# Substitutions in a nanobody directed at MraZ

The target was the bacterial transcriptional regulator MraZ.

Target sequence: MAISFRGVNVVTLDVKGRLAVPAVHRQKLADHCDGQVVVTLNRETSLLLYPLPEWEEVARRILRLPESEYASSLRAVMVANATDCRLDGHGRVLLPALHRELTSITKTARVIGIGGRLEIWDEATWDEKLRRSLDVVREEPPPSVGEILIN

Starting nanobody, numbered sequentially like the target: QVQLQESGGGLVQAGGSLRLSCAKSGRSSDVNTMGWFRQAPGKEREFVAAINLPSGRTNYADSVKGRFTILRDKGMNTAYLQMNSLEPEDTAVYYCAASRWAILSKSPYSFWGQGTQVTVSS

Here is the predicted structure of the unmutated complex.
Amino acid sequence: MAISFRGVNVVTLDVKGRLAVPAVHRQKLADHCDGQVVVTLNRETSLLLYPLPEWEEVARRILRLPESEYASSLRAVMVANATDCRLDGHGRVLLPALHRELTSITKTARVIGIGGRLEIWDEATWDEKLRRSLDVVREEPPPSVGEILIN
Amino acid sequence: QVQLQESGGGLVQAGGSLRLSCAKSGRSSDVNTMGWFRQAPGKEREFVAAINLPSGRTNYADSVKGRFTILRDKGMNTAYLQMNSLEPEDTAVYYCAASRWAILSKSPYSFWGQGTQVTVSS
Repeated sequence: MAISFRGVNVVTLDVKGRLAVPAVHRQKLADHCDGQVVVTLNRETSLLLYPLPEWEEVARRILRLPESEYASSLRAVMVANATDCRLDGHGRVLLPALHRELTSITKTARVIGIGGRLEIWDEATWDEKLRRSLDVVREEPPPSVGEILIN
Repeated sequence: QVQLQESGGGLVQAGGSLRLSCAKSGRSSDVNTMGWFRQAPGKEREFVAAINLPSGRTNYADSVKGRFTILRDKGMNTAYLQMNSLEPEDTAVYYCAASRWAILSKSPYSFWGQGTQVTVSS
């Protein structure tokens, strides 16, 4: 069964930059990957937290991309900046200082579950993202999405 | 994609004040940081100030702390640099810069304006 996450949770970081993974996700991560995770940069101004097996598949596909400026850049951003971690006994993971600086994550964060990975966002950045997303979904949906929403 | 347009530069006496504006446009809704840099003739471009648009957090170069203030409008489409107690050493071309990242230091900035001249006479 593929791992799947959902929900939005507010979490805190300690002074060393360790993030408390929401309790609702900890058992899934323990059962699925023994708490072994990878944290890396997203294409948006946020971080991604993958269970290790899911990360290995994503990394393999990125590394196999045909050579291009885009592929080289994606490897530098996501693969080179990937940090292997294990949740500690209190369910925390250390976020590297560079990752926190690039995303403005300091004392609090939003942990977003929507699929096979978690996303980690600064609160203000997430609130603005959500506000814009609410505006977008009020517009006429593309045809493929309209099929889902037909009632 | 992101376009930046500075305004508000000019000639001012030492001790005076000036307010620069930078408007962002184009596909710019995901810009997270706006900042100001400056370059005096024959010198390297240097960081002046930056603001994170969602949070309002700021950072300043030591040389301008207490004299310059970076602000944003409510719509997060314009950044301002209020420059007080101007000195002849502040004379430079001032450039607006923007980044989709939230970082408040001198890099990385991907988008740059054309620059506006500020001249402080003694």

All structures and binding effects were predicted by computation, not measured.

## P54->Y

With P54->Y introduced, the binder's predicted affinity fell sharply below that of the starting design, which remained the reference. This CDR2 proline had rested against A124 and T125 on a target helix, whereas the variant had no reliable binding geometry. Tyrosine may have been too large to replace the compact ring.

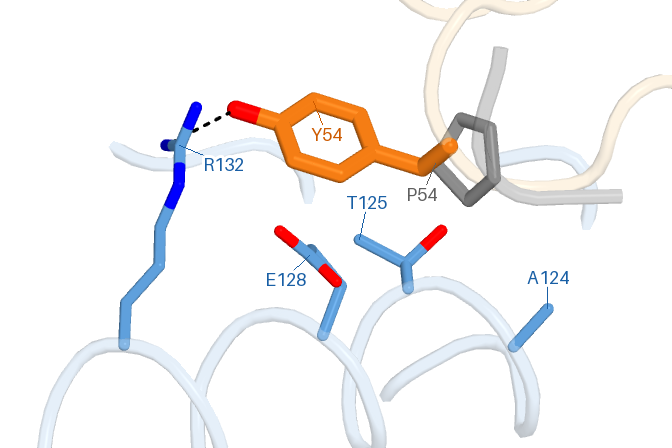
P54->Y beside target A124, T125, E128 and R132, with the old side chain gray, the new one orange and target residues blue. These views use one predicted model apiece and draw its polar contacts as dashes; a bond that most other predictions lack is treated as absent in the text.

## A102->S

Relative to the reference, A102->S lowered predicted affinity. The CDR3 alanine had formed a backbone-to-backbone hydrogen bond with target L102 and lain against target T103 and S104. The variant could not be placed with confidence, but even an added hydroxyl may be costly in so close a fit.

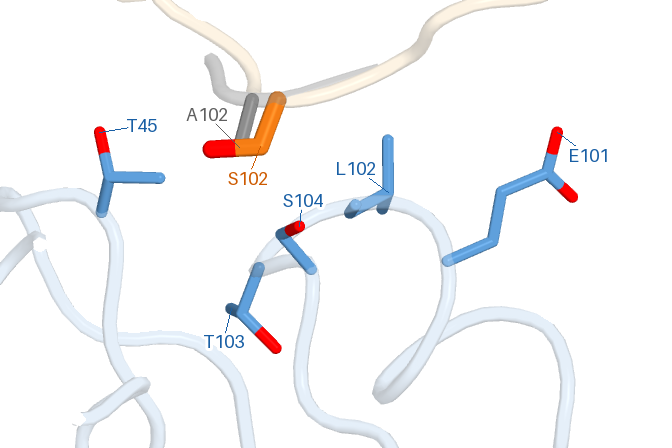
A102->S with target T45 and E101 to S104.

## P54->V, R57->H, W101->Y and A102->Q

Spanning CDR2 and CDR3, P54->V, R57->H, W101->Y and A102->Q greatly weakened modelled binding. Binder R57 had hydrogen-bonded to target S104 and formed a salt bridge with D122, while binder W101 had covered target T45 and L102. With several contacting residues replaced and the resulting pose uncertain, no single substitution could be blamed.

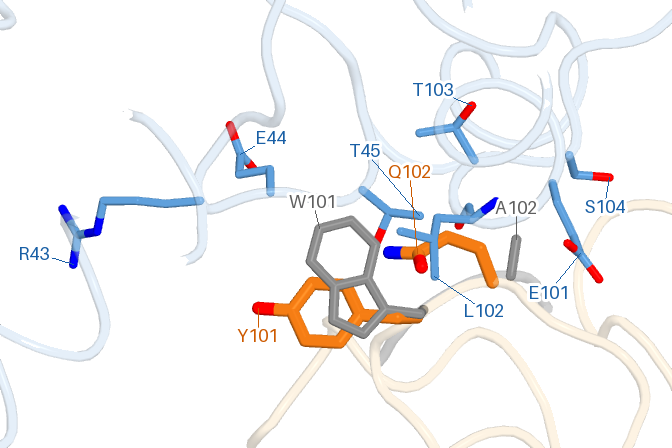
A102->Q and W101->Y laid onto the reference pose, near target R43 to T45 and E101 to S104.

## N32->K, W101->F, A102->P and I103->K

With N32->K, W101->F, A102->P and I103->K introduced, computed affinity dropped steeply, and no dependable pose emerged. Binder N32 had hydrogen-bonded to target T45, and binder I103 had leaned on target E101 and L102. Long, charged lysines might replace such contacts poorly, although their effects were inseparable from the other changes.

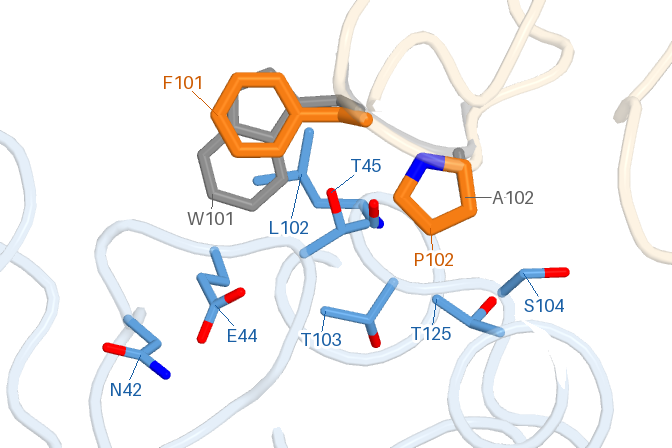
W101->F and A102->P laid onto the reference pose, near target residues including T45 and L102 to S104.

## S55->I

Against the reference, S55->I greatly lowered predicted affinity. This CDR2 serine had only grazed target A124, and the variant's placement was unresolved, so the contacts did not explain the size of the loss.

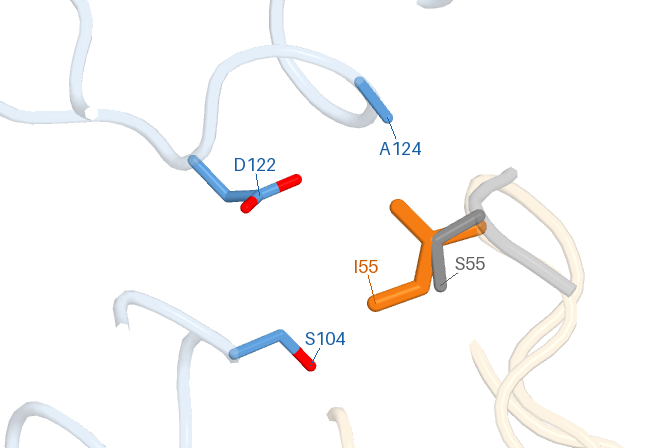
S55->I with target S104, D122 and A124.

## A102->I

In CDR3, A102->I severely weakened modelled binding and left the pose in doubt. Isoleucine branches close to the main chain, and its bulk may have prevented the approach needed for the backbone hydrogen bond to target L102.

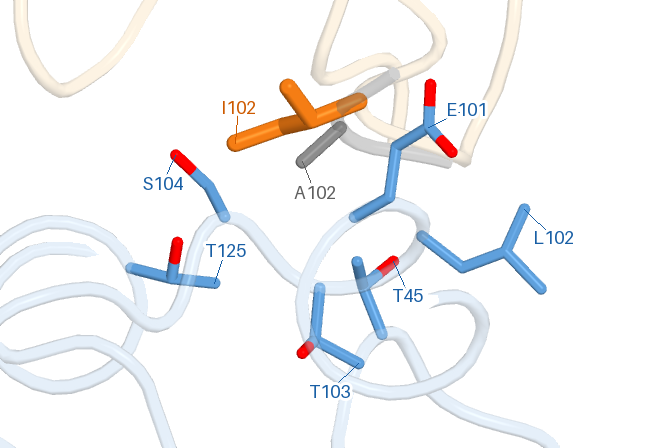
A102->I laid onto the reference pose, with target T45, E101 to S104 and T125.

## A102->L

With A102->L in place, predicted affinity fell far below the reference, again without a reliable pose. Leucine branches farther out than isoleucine, so the shared loss suggested that size itself was unwelcome beside target T103 and S104.

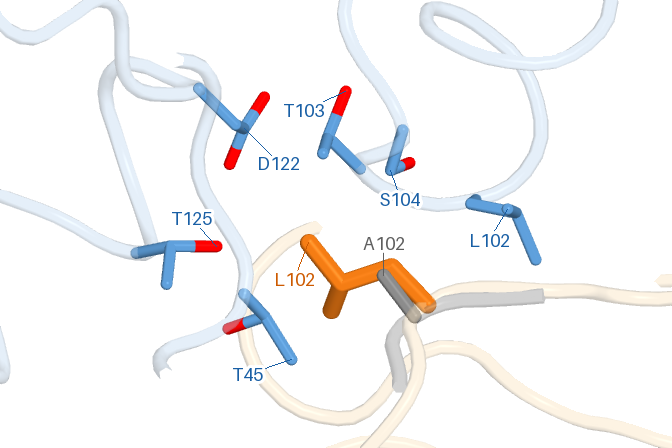
A102->L with target T45, L102 to S104, D122 and T125.

## D30->N

Compared with the reference, D30->N lowered computed affinity. The substitution removed a negative charge from CDR1, but the aspartate had made no persistent target contact and the variant's pose was uncertain. The contacts offered no explanation.

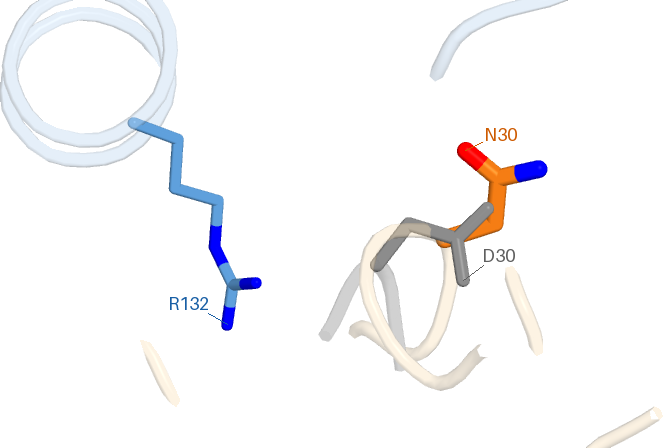
D30->N with target R132.

## S105->D

The CDR3 substitution S105->D weakened predicted binding. Serine had just brushed target E101, so aspartate may have brought like charges together, though no trustworthy pose was available to support this.

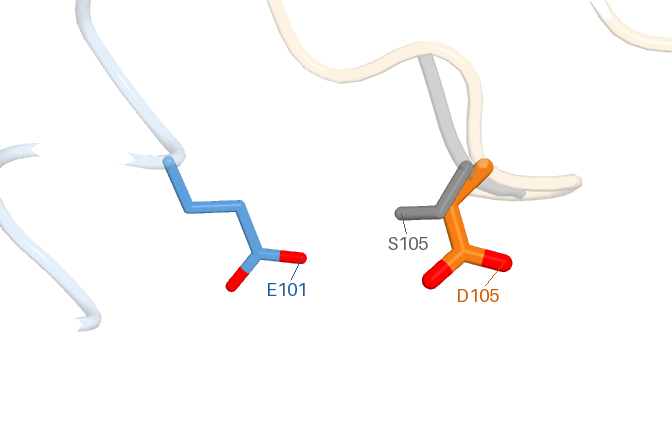
S105->D with target E101.

## S29->Y

With S29->Y introduced, predicted affinity rose, and the variant became the reference. This CDR1 position exchanged a backbone hydrogen bond to target R132 for packing against the same residue. An aromatic ring offers a broad face to arginine's long chain and flat charged group, which plausibly accounted for the gain.

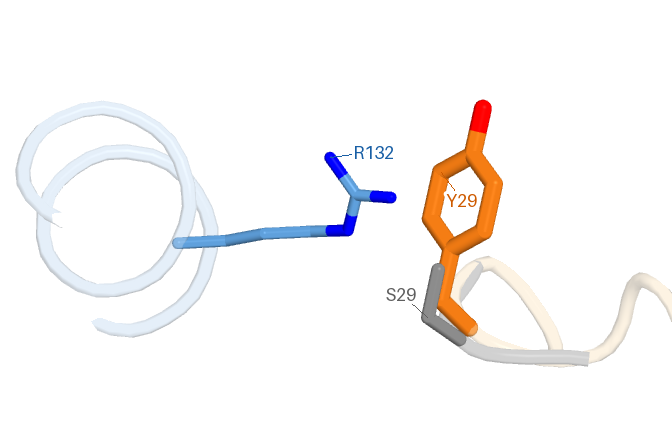
S29->Y with target R132.

## Y29->V, N32->D, S55->Q and I103->S

Against the new reference, Y29->V, N32->D, S55->Q and I103->S sharply lowered modelled affinity. They removed the ring beside target R132, altered the hydrogen-bonding partner of T45, enlarged the residue near A124 and shortened the one against E101 and L102. The pose was unresolved, and any of these could have contributed.

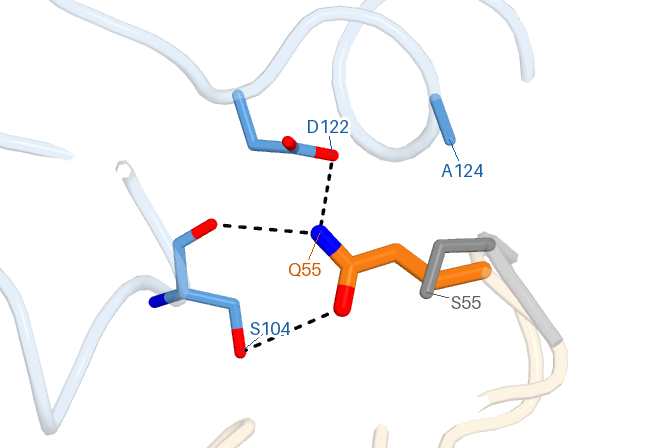
S55->Q with target S104, D122 and A124.

## A102->P

Made alone in CDR3, A102->P greatly weakened predicted binding and gave no convincing pose. Proline lacks an amide hydrogen and constrains the main chain, either of which could have disturbed backbone pairing with target L102.

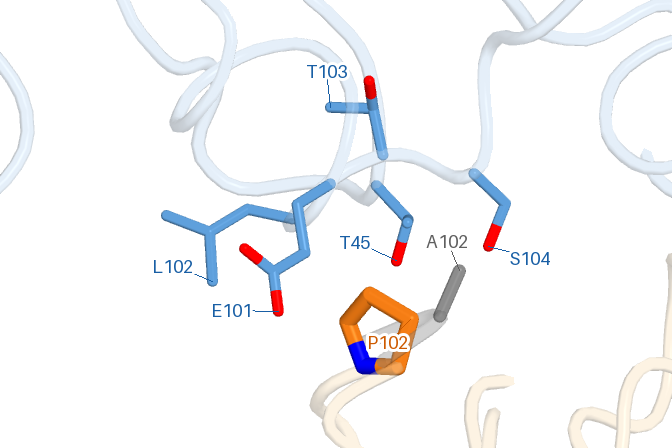
A102->P with target T45 and E101 to S104.

## W101->Y

With only W101->Y introduced, computed affinity fell steeply. The variant could not be positioned reliably, but tyrosine's smaller, more polar ring may have failed to span target T45 and L102 as tryptophan had.

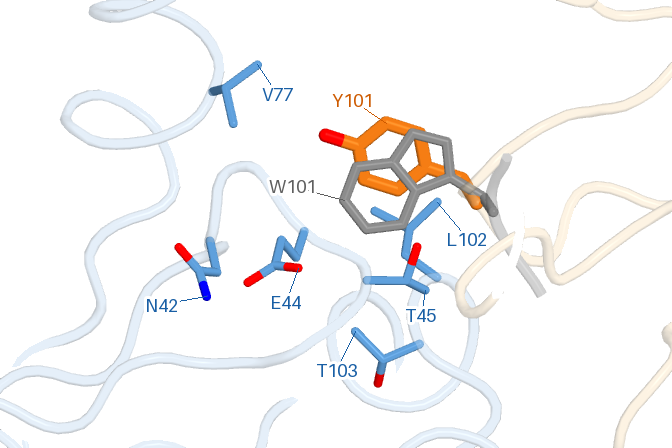
W101->Y with target N42, E44, T45, V77, L102 and T103.

## Y29->F, R57->H, I103->T and S105->N

Relative to the reference, Y29->F, R57->H, I103->T and S105->N raised predicted affinity, and all were carried forward. Binder F29 still lay against target R132, suggesting that the tyrosine hydroxyl was dispensable. Binder H57 made no lasting contact, giving up arginine's hydrogen bonding to target S104 and its salt bridge to D122.

In CDR3, T103 kept the packing against target E101 and added a hydrogen bond to it, as did N105 in place of serine's glancing contact. Target L102 lost its contact with binder position 103 but gained one with binder P108. Neutral donors suit a carboxylate, so bonding to E101 may have outweighed the losses, although no substitution was isolated.

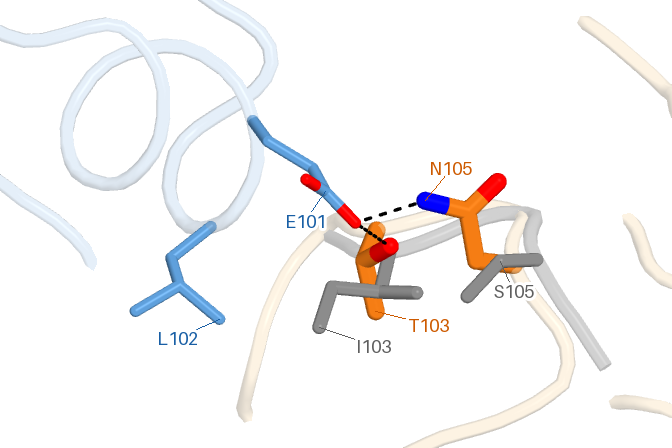
I103->T and S105->N with target E101 and L102.

## F29->M, N32->H, N52->M and N105->Q

Spread across the CDRs, F29->M, N32->H, N52->M and N105->Q left modelled binding far weaker than the updated reference. They replaced the ring against target R132, the asparagines bonded to T45 and E101, and a residue that skimmed S104. The hydrogen bonds may have depended on asparagine's reach, but the pose was uncertain and the causes could not be separated.

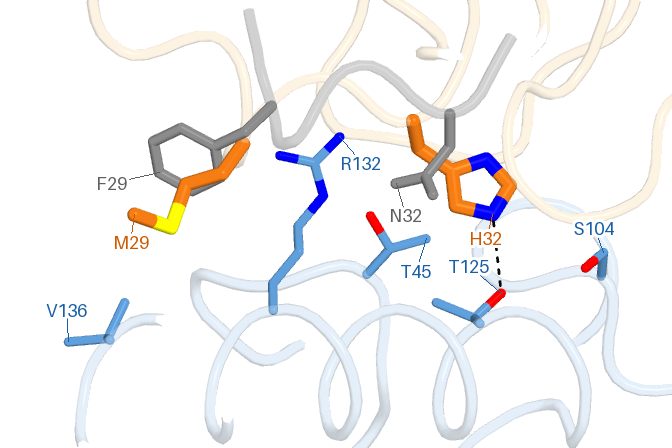
N32->H and F29->M with target T45, S104, T125, R132 and V136.

## N52->H

With N52->H introduced, predicted affinity rose, making this variant the reference. Where the CDR2 asparagine had scarcely reached target S104, histidine settled against it and hydrogen-bonded to target T125. The imidazole probably suited this polar patch by combining a packing surface with hydrogen-bonding nitrogens. Meanwhile, packing against target E101 passed from binder T103 to N105.

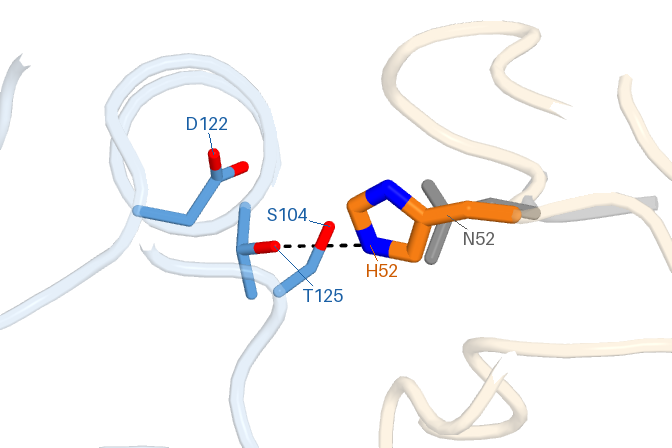
N52->H with target S104, D122 and T125.

## R100->Q

Against that reference, R100->Q greatly lowered predicted affinity and was not retained. Both arginine and glutamine at this CDR3 position hydrogen-bonded to target T45 through their backbone, so the contacts did not explain the loss. A role for arginine in charge balance or loop shape remained conjecture.

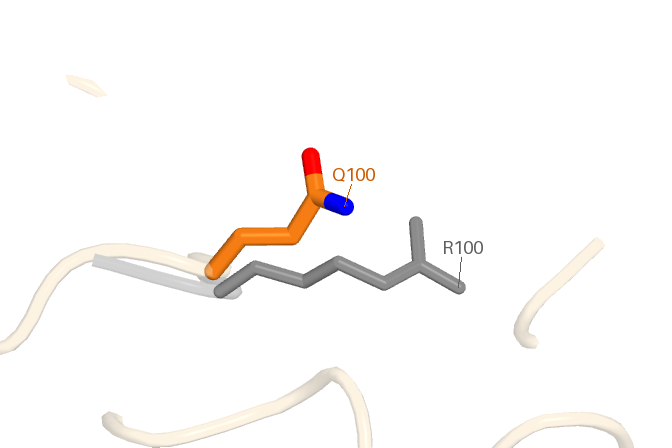
R100->Q, with no target residue near enough to be drawn.

## The resulting design and the preferences of MraZ

The best design combined S29->F, N52->H, R57->H, I103->T and S105->N. It was predicted to bind far better than the starting nanobody, with a confidently modelled interface.

Final sequence: QVQLQESGGGLVQAGGSLRLSCAKSGRSFDVNTMGWFRQAPGKEREFVAAIHLPSGHTNYADSVKGRFTILRDKGMNTAYLQMNSLEPEDTAVYYCAASRWATLNKSPYSFWGQGTQVTVSS

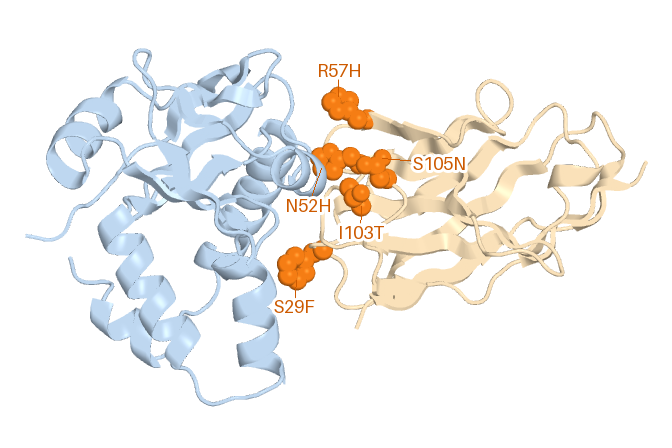
The whole final complex, with the target pale blue, the binder pale orange and side chains that differ from the start as orange spheres.

The predictions favored an unchanged CDR3 core: R100 bonded through its backbone to target T45, the broad ring of W101 against target L41, T45 and L102, and a small A102 paired with the backbone of target L102. Around it, binder N32 hydrogen-bonded to target T45, compact P54 met target A124 and T125, framework M76 lay against target E128, and P108 met target L102.

Predicted gains came from an aromatic residue at binder position 29 beside target R132 and a histidine at 52 reaching target S104 and T125. Neutral hydrogen-bond donors at binder positions 103 and 105, near target E101, were favored as part of a combination that also tolerated losing the R57 salt bridge.

The predictions argued against enlarging binder A102 or making it proline, and against tyrosine at 54 or 101 and a negative charge at 105. They also disfavored D30->N, S55->I and R100->Q, so a side chain with little visible contact was not necessarily free to change.